Student: The target is the putative bacterial HTH-type transcriptional regulator YusO: MDENKSIVIMREMKIILCSLKKNMKNSFNNFNLTAPQGMLIEMLRRYGEMKISDLSKRMGLSNSTVSGIVDRLEKQGLIKRTRSDDDRRVVYVNVTDKFKNGFQENFKKVEQEFEDIMSKASPEEIDSILNGLNILKKLFSKNE

The starting design is a 63-residue minibinder: MNAFGFTPKQQKVLEKLSDEAMEEAKRIVKEEGGDPDDPLVVAEPFVLIYRAEALLYDIVERH

Predicted structure:
Amino acid sequence: MDENKSIVIMREMKIILCSLKKNMKNSFNNFNLTAPQGMLIEMLRRYGEMKISDLSKRMGLSNSTVSGIVDRLEKQGLIKRTRSDDDRRVVYVNVTDKFKNGFQENFKKVEQEFEDIMSKASPEEIDSILNGLNILKKLFSKNE
Amino acid sequence: MNAFGFTPKQQKVLEKLSDEAMEEAKRIVKEEGGDPDDPLVVAEPFVLIYRAEALLYDIVERH
């Protein structure tokens, strides 16, 4: 049965995107974070140093739940508590150098894994891939 | 630069990626019959989508 080539192209694109995302998920597991731990880290990236009460509001979780997440991340050395010099009742939370260094190492690891995959292709295969991708990019930009 | 090593321009891109990942995560949860307003339910698809998009941005655009 002959398939519509447009449908075949869409299917191949989906398969490639799914494979890329799967490989990236496996490479991201450097710290073995739970999803709630990952959300807390994203809050710290987005808003910077935060009080637990502010994290609770942003995450939509109770103070006790957030405090439990913070405790576990602190035990792993990925975040730390800091008291304010001006008001010692105020406790802030932020990422540590251990987290920052591992975060950067993870990006290098994923880049290397992609390069290793591509190194299995011949120069001719690489050129064919680049040519096909370039044609596809031109088609999508002309549709505007 | 912020504490994660991103410039203000890069932070703005990451904020957009984060917002888009949250929207997609909620859509997935709702389609699967879960509660898209429950942060603990939404957390897993959110983190998976966002980490992938942020990594691609970092490799392709920051490099």

Where do they meet?

Tutor: The binder's opening loop and helix 1 sit by target Glu42, Arg45 and Arg46. Helix 2 crosses a largely nonpolar surface that includes target Phe28, Met39 and Phe107. Every structure and outcome here is computed, with no experiment behind it.

Student: Binder Phe6, in the loop, rests against target Arg45 and Phe103. Is p.Phe6Glu beneficial, detrimental or neutral?

Tutor: Detrimental, by prediction, so the start remains the current lead. Glutamate forms a salt bridge with target Arg45 but leaves target Phe103, and binder Gln11 loses its hydrogen bonds to that arginine. The charge pair probably cannot repay those losses.

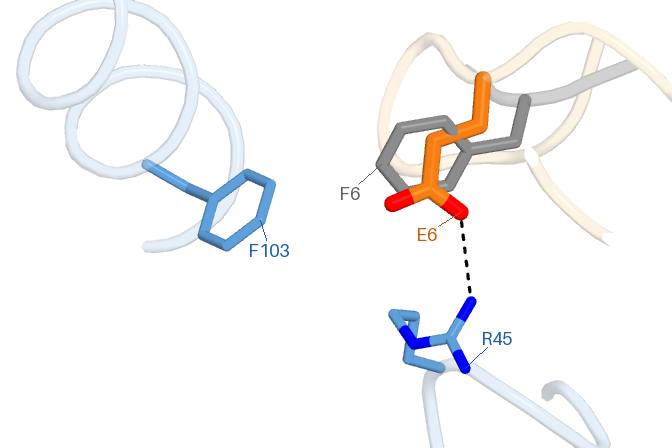
p.Phe6Glu beside target Arg45 and Phe103, with the old side chain gray, the new one orange and target residues blue. Here and below, any dashes link polar atoms that lie close in one sampled model; the description keeps to bonds found in a majority of the models.

Student: Binder Asp58, on helix 2, touches target Phe107. Does p.Asp58Leu make a weaker binder?

Tutor: No, a stronger one is predicted, and this candidate becomes the current lead. Leucine meets the same ring, which likely prefers a nonpolar neighbor to a carboxylate.

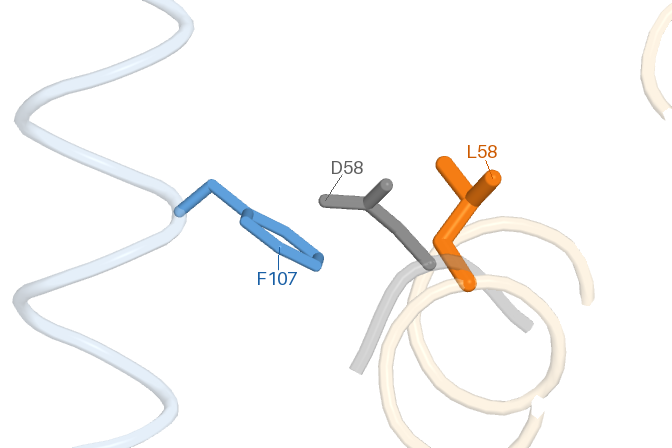
p.Asp58Leu beside target Phe107.

Student: On the same helix, binder Ala52 only grazes target Met24. Where does p.Ala52Phe land relative to the current lead?

Tutor: Above it in the predictions, so it is kept. The ring reaches target Leu17, Leu20, Lys21 and Met24, apparently covering surface that alanine leaves open.

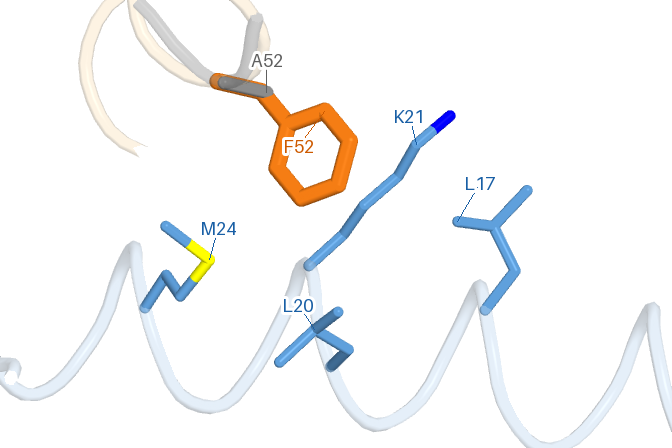
p.Ala52Phe with target Leu17, Leu20, Lys21 and Met24.

Student: In the loop, binder Phe4 nestles among target Ile41, Leu44, Arg45, Val95 and Phe99. Binder Tyr50, on helix 2, hydrogen-bonds to target Glu42 and Arg45. Which way does binding move with p.Phe4Gln plus p.Tyr50Arg?

Tutor: Sharply downward, as predicted, and both are dropped. The binder cannot be placed reliably, so new contacts are unknown. Losing two interface rings may be responsible, but their shares cannot be separated.

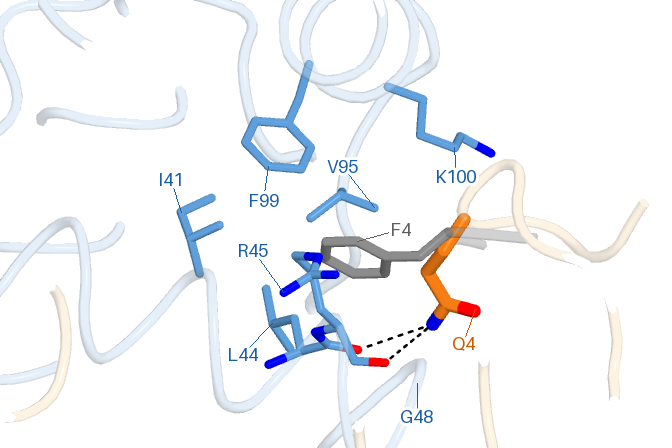
p.Phe4Gln with target Ile41, Leu44, Arg45, Val95 and Phe99.

Student: Binder Arg62, ending helix 2, hydrogen-bonds to target Gln104 and leans on target Phe107. Which label fits p.Arg62Pro: beneficial, detrimental or neutral?

Tutor: Neutral in the model, so the current lead stands. Proline merely brushes target Phe107. This near the chain's end, a helix breaker may have little to disrupt.

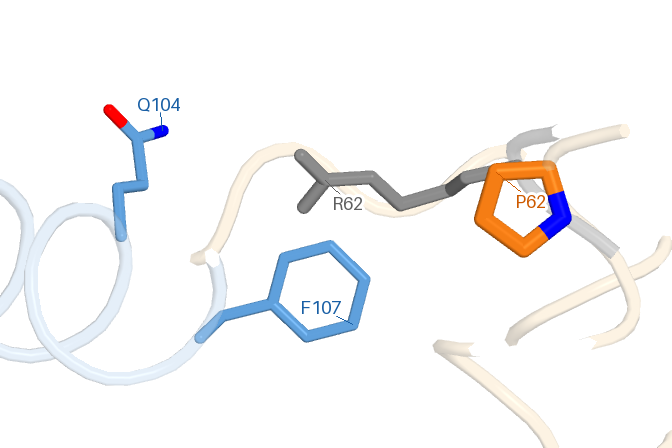
p.Arg62Pro near target Gln104 and Phe107.

Student: Binder Ala3, in the loop, skims target Asn94, Val95 and Lys100, while the binder's terminal His63 touches and hydrogen-bonds to target Glu111. Do p.Ala3Tyr and p.His63Lys weaken binding?

Tutor: No, predicted binding is about unchanged, and neither is kept. Tyrosine settles against target Asn94, while lysine hardly reaches target Glu111. The effects could be small or could cancel.

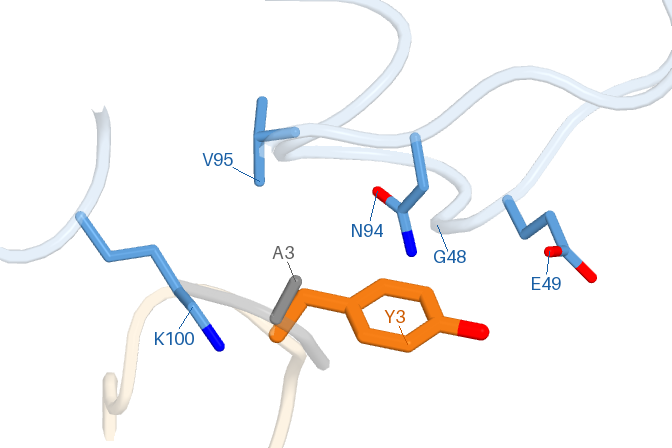
p.Ala3Tyr near target Asn94, Val95 and Lys100.

Student: Binder Leu55, on helix 2, contacts target Met24, Phe28, Phe107 and Val110. Where does p.Leu55Met land?

Tutor: On par with the current lead, by prediction, so leucine stays. Methionine keeps the same partners, suggesting that a similar nonpolar side chain serves equally well.

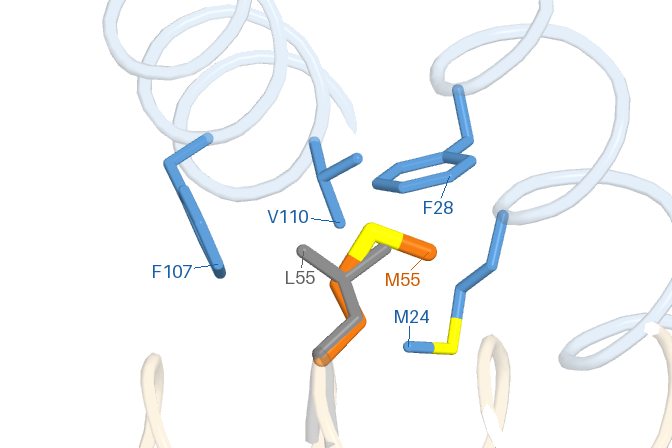
p.Leu55Met among target Met24, Phe28, Phe107 and Val110.

Student: Which way does binding move with p.Phe4Ile, replacing the ring that sits by target Ile41, Leu44, Arg45, Val95 and Phe99?

Tutor: Downward in the model, so phenylalanine stays. Of those partners, isoleucine retains only target Arg45 and Phe99. That loss may matter here, despite a new hydrogen bond from binder Gln11 to the backbone of target Arg46.

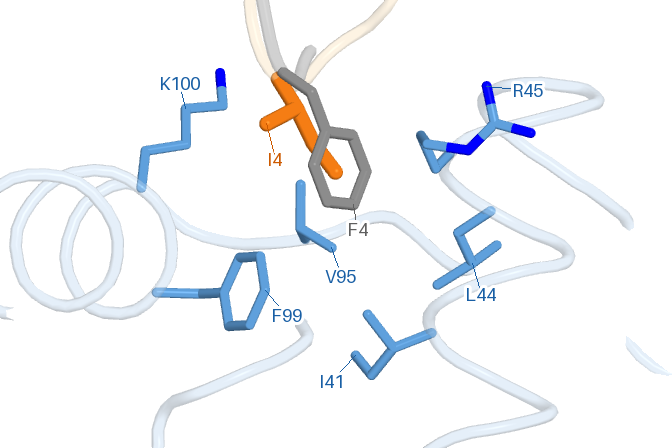
p.Phe4Ile with target Ile41, Leu44, Arg45, Val95 and Phe99.

Student: Take p.Phe4His in that same pocket, together with p.Glu15Arg on helix 1, where glutamate lies against target Arg46. Beneficial, detrimental or neutral?

Tutor: Predicted to be strongly detrimental, and discarded. Histidine holds only target Arg45 and Val95, and the new arginine puts positive charge beside target Arg46. Poorer packing and repulsion may both contribute, although binder Ser18 gains a hydrogen bond to target Arg46.

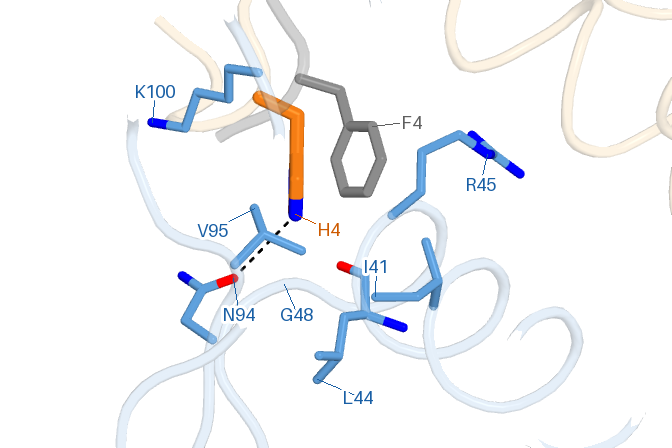
p.Phe4His with target Ile41, Leu44, Arg45 and Val95.

Student: Binder Met22, on helix 1, grazes target Met39, and binder Ala43, on helix 2, fits against target Ala35, Pro36 and Met39. Do p.Met22Trp and p.Ala43Ser make a weaker binder?

Tutor: No, computed binding is much the same, and the current lead holds. Tryptophan lies against target Met39, while serine loses target Pro36, possibly an even trade.

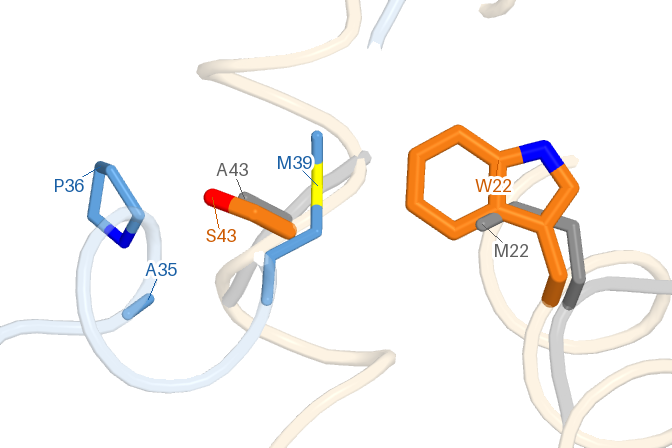
p.Met22Trp and p.Ala43Ser near target Ala35, Pro36 and Met39.

Student: Where does p.His63Asn land, given the histidine's hydrogen bond to target Glu111?

Tutor: Level with the current lead in the predictions, and it is not adopted. Asparagine makes no lasting target contact, so that terminal bond seems dispensable.

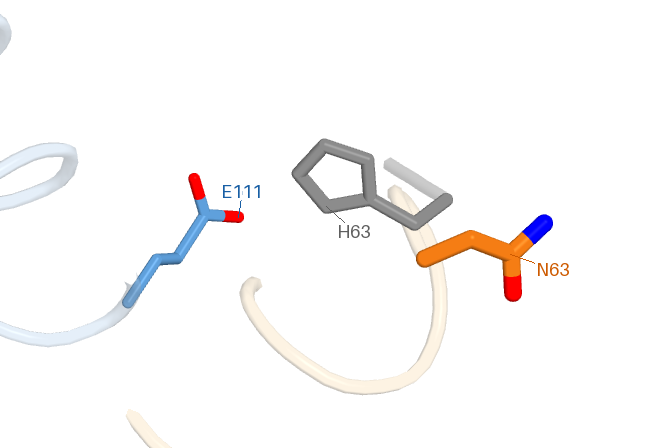
p.His63Asn near target Glu111.

Student: Binder Ser18, on helix 1, hydrogen-bonds to target Glu42. Which direction does binding take with p.Ser18His?

Tutor: Downward, as modelled, so serine stays. Histidine gives up that bond and contacts target Met43 and Arg46, while binder Phe4 and Phe6 lose some packing. The bulkier side chain may shift how the binder sits.

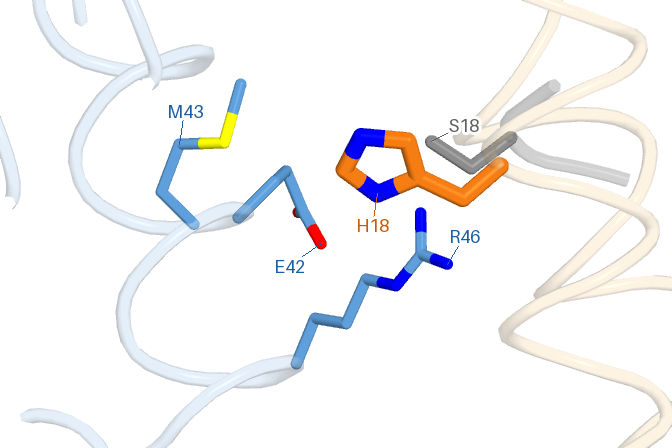
p.Ser18His with target Glu42, Met43 and Arg46.

Student: Binder Glu44, on helix 2, scarcely meets target Ala35. Is p.Glu44Asn beneficial, detrimental or neutral?

Tutor: Detrimental in the predictions, and left behind. Asparagine has the same faint contact, so the contacts do not explain the result.

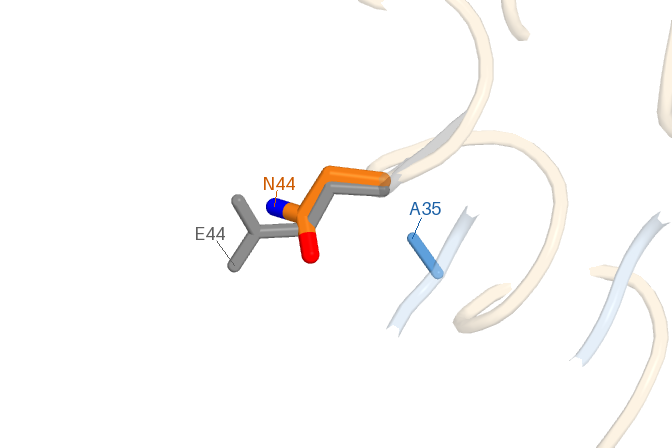
p.Glu44Asn near target Ala35.

Student: Binder Glu15 touches target Arg46, and binder Arg51, on helix 2, touches target Phe28. Do p.Glu15Asp and p.Arg51Tyr weaken binding?

Tutor: No, predicted binding is stronger, and both enter the current lead. Aspartate forms salt bridges with target Arg45 and Arg46. Tyrosine lies against target Phe28, Phe31 and Gly38, hydrogen-bonding to that glycine's backbone. Nearby, binder Val47 and Leu48 gain target Phe28, while binder Phe52 trades target Leu17 and Lys21 for Asn23. Charge pairing and aromatic packing are both plausible causes, but neither change is tested alone.

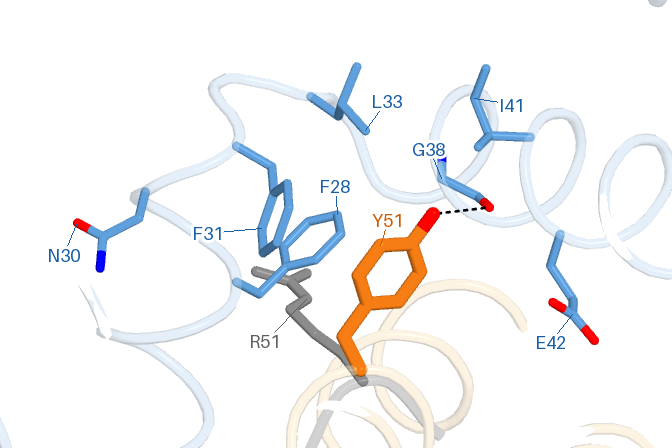
p.Arg51Tyr with target Phe28, Phe31 and Gly38.

Student: Binder Leu55 now contacts target Phe31, Phe107 and Val110. Binder Arg62 touches target Phe107 and forms a salt bridge with target Glu111. Where does a candidate with p.Leu55Ile and p.Arg62Lys land?

Tutor: On par, by prediction, so the current lead stays. Isoleucine keeps leucine's partners, and lysine keeps the salt bridge without the ring contact. Both changes probably preserve enough of the chemistry.

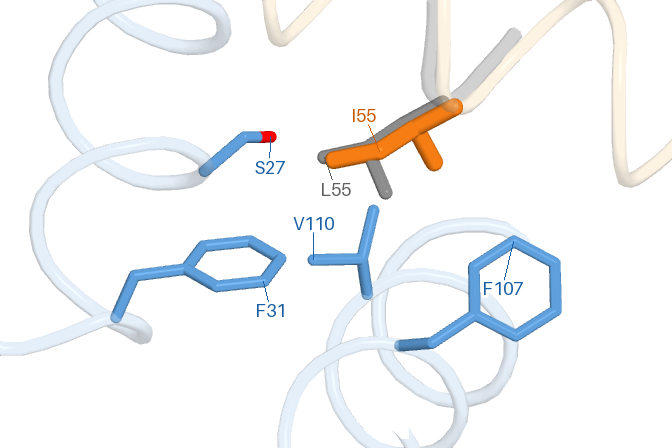
p.Leu55Ile with target Phe31, Phe107 and Val110.

Student: And which way does binding move with p.Leu55Ile alone, starting from those same leucine contacts?

Tutor: Nowhere; it stays about flat in the model, and leucine remains. Isoleucine again holds the same partners. Binder Tyr51 loses target Phe31 and binder Phe52 loses target Asn23, apparently at little cost.

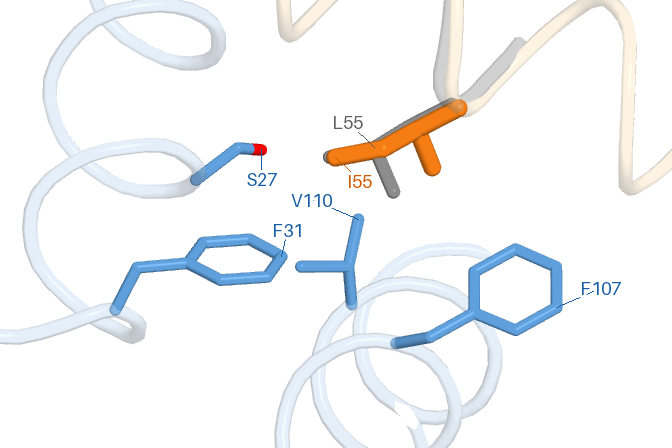
p.Leu55Ile near target Ser27, Phe31, Phe107 and Val110.

Student: In the loop, binder Asn2 hydrogen-bonds to the backbone of target Arg45, and binder Phe4 still meets target Ile41, Leu44, Arg45, Val95 and Phe99. Is p.Asn2Ser with p.Phe4Val beneficial, detrimental or neutral?

Tutor: Neutral, as computed, and neither is kept. Serine has no stable target contact, and valine only skims target Val95 and Lys100. The contacts do not explain why this pair is tolerated when isoleucine at binder position 4 is not, so the ring cannot be called indispensable.

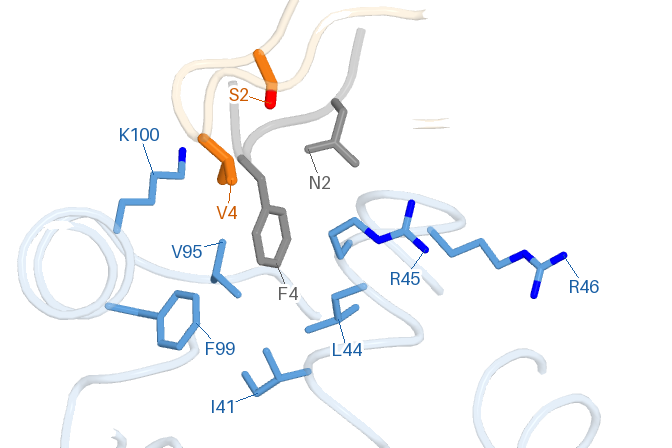
p.Asn2Ser and p.Phe4Val with target Arg45, Val95, Phe99 and Lys100.

Student: Which candidate is best overall?

Tutor: The one carrying p.Glu15Asp, p.Arg51Tyr, p.Ala52Phe and p.Asp58Leu. It is predicted to be far better than the start, with a confidently modelled interface: MNAFGFTPKQQKVLDKLSDEAMEEAKRIVKEEGGDPDDPLVVAEPFVLIYYFEALLYLIVERH

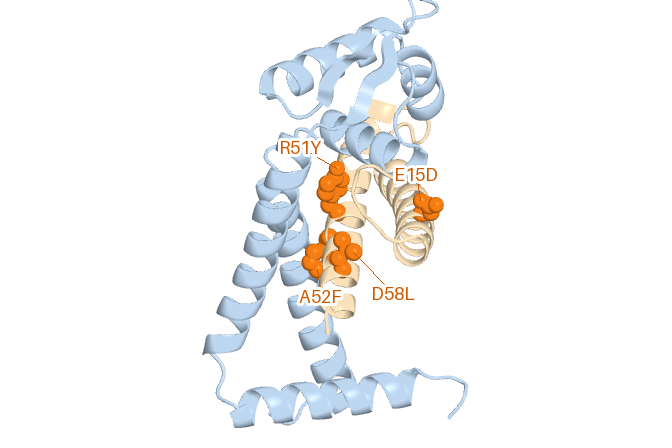
The whole final complex, with the target pale blue, the binder pale orange and side chains that differ from the start as orange spheres.

Student: What does this target want from a binder?

Tutor: The predictions favor nonpolar coverage along helix 2: binder Phe52 against target Leu20 and Met24, and binder Leu58 against target Phe107. Binder position 55 accepts leucine, methionine or isoleucine. They also favor, as a pair, binder Tyr51 by target Phe28 and binder Asp15 by target Arg45 and Arg46.

Elsewhere they support small, polar binder Ser18 facing target Glu42, and phenylalanine at binder positions 6 and, less consistently, 4. Binder Tyr50 links target Glu42 and Arg45, though its contribution is never isolated. Binder positions 62 and 63 appear tolerant.

They argue against an acid at binder position 6 or 58, histidine at 18 and, for unclear reasons, asparagine at 44. Polar replacements at binder position 4 and arginine at 15 or 50 also look unfavorable, though that evidence comes only from paired changes.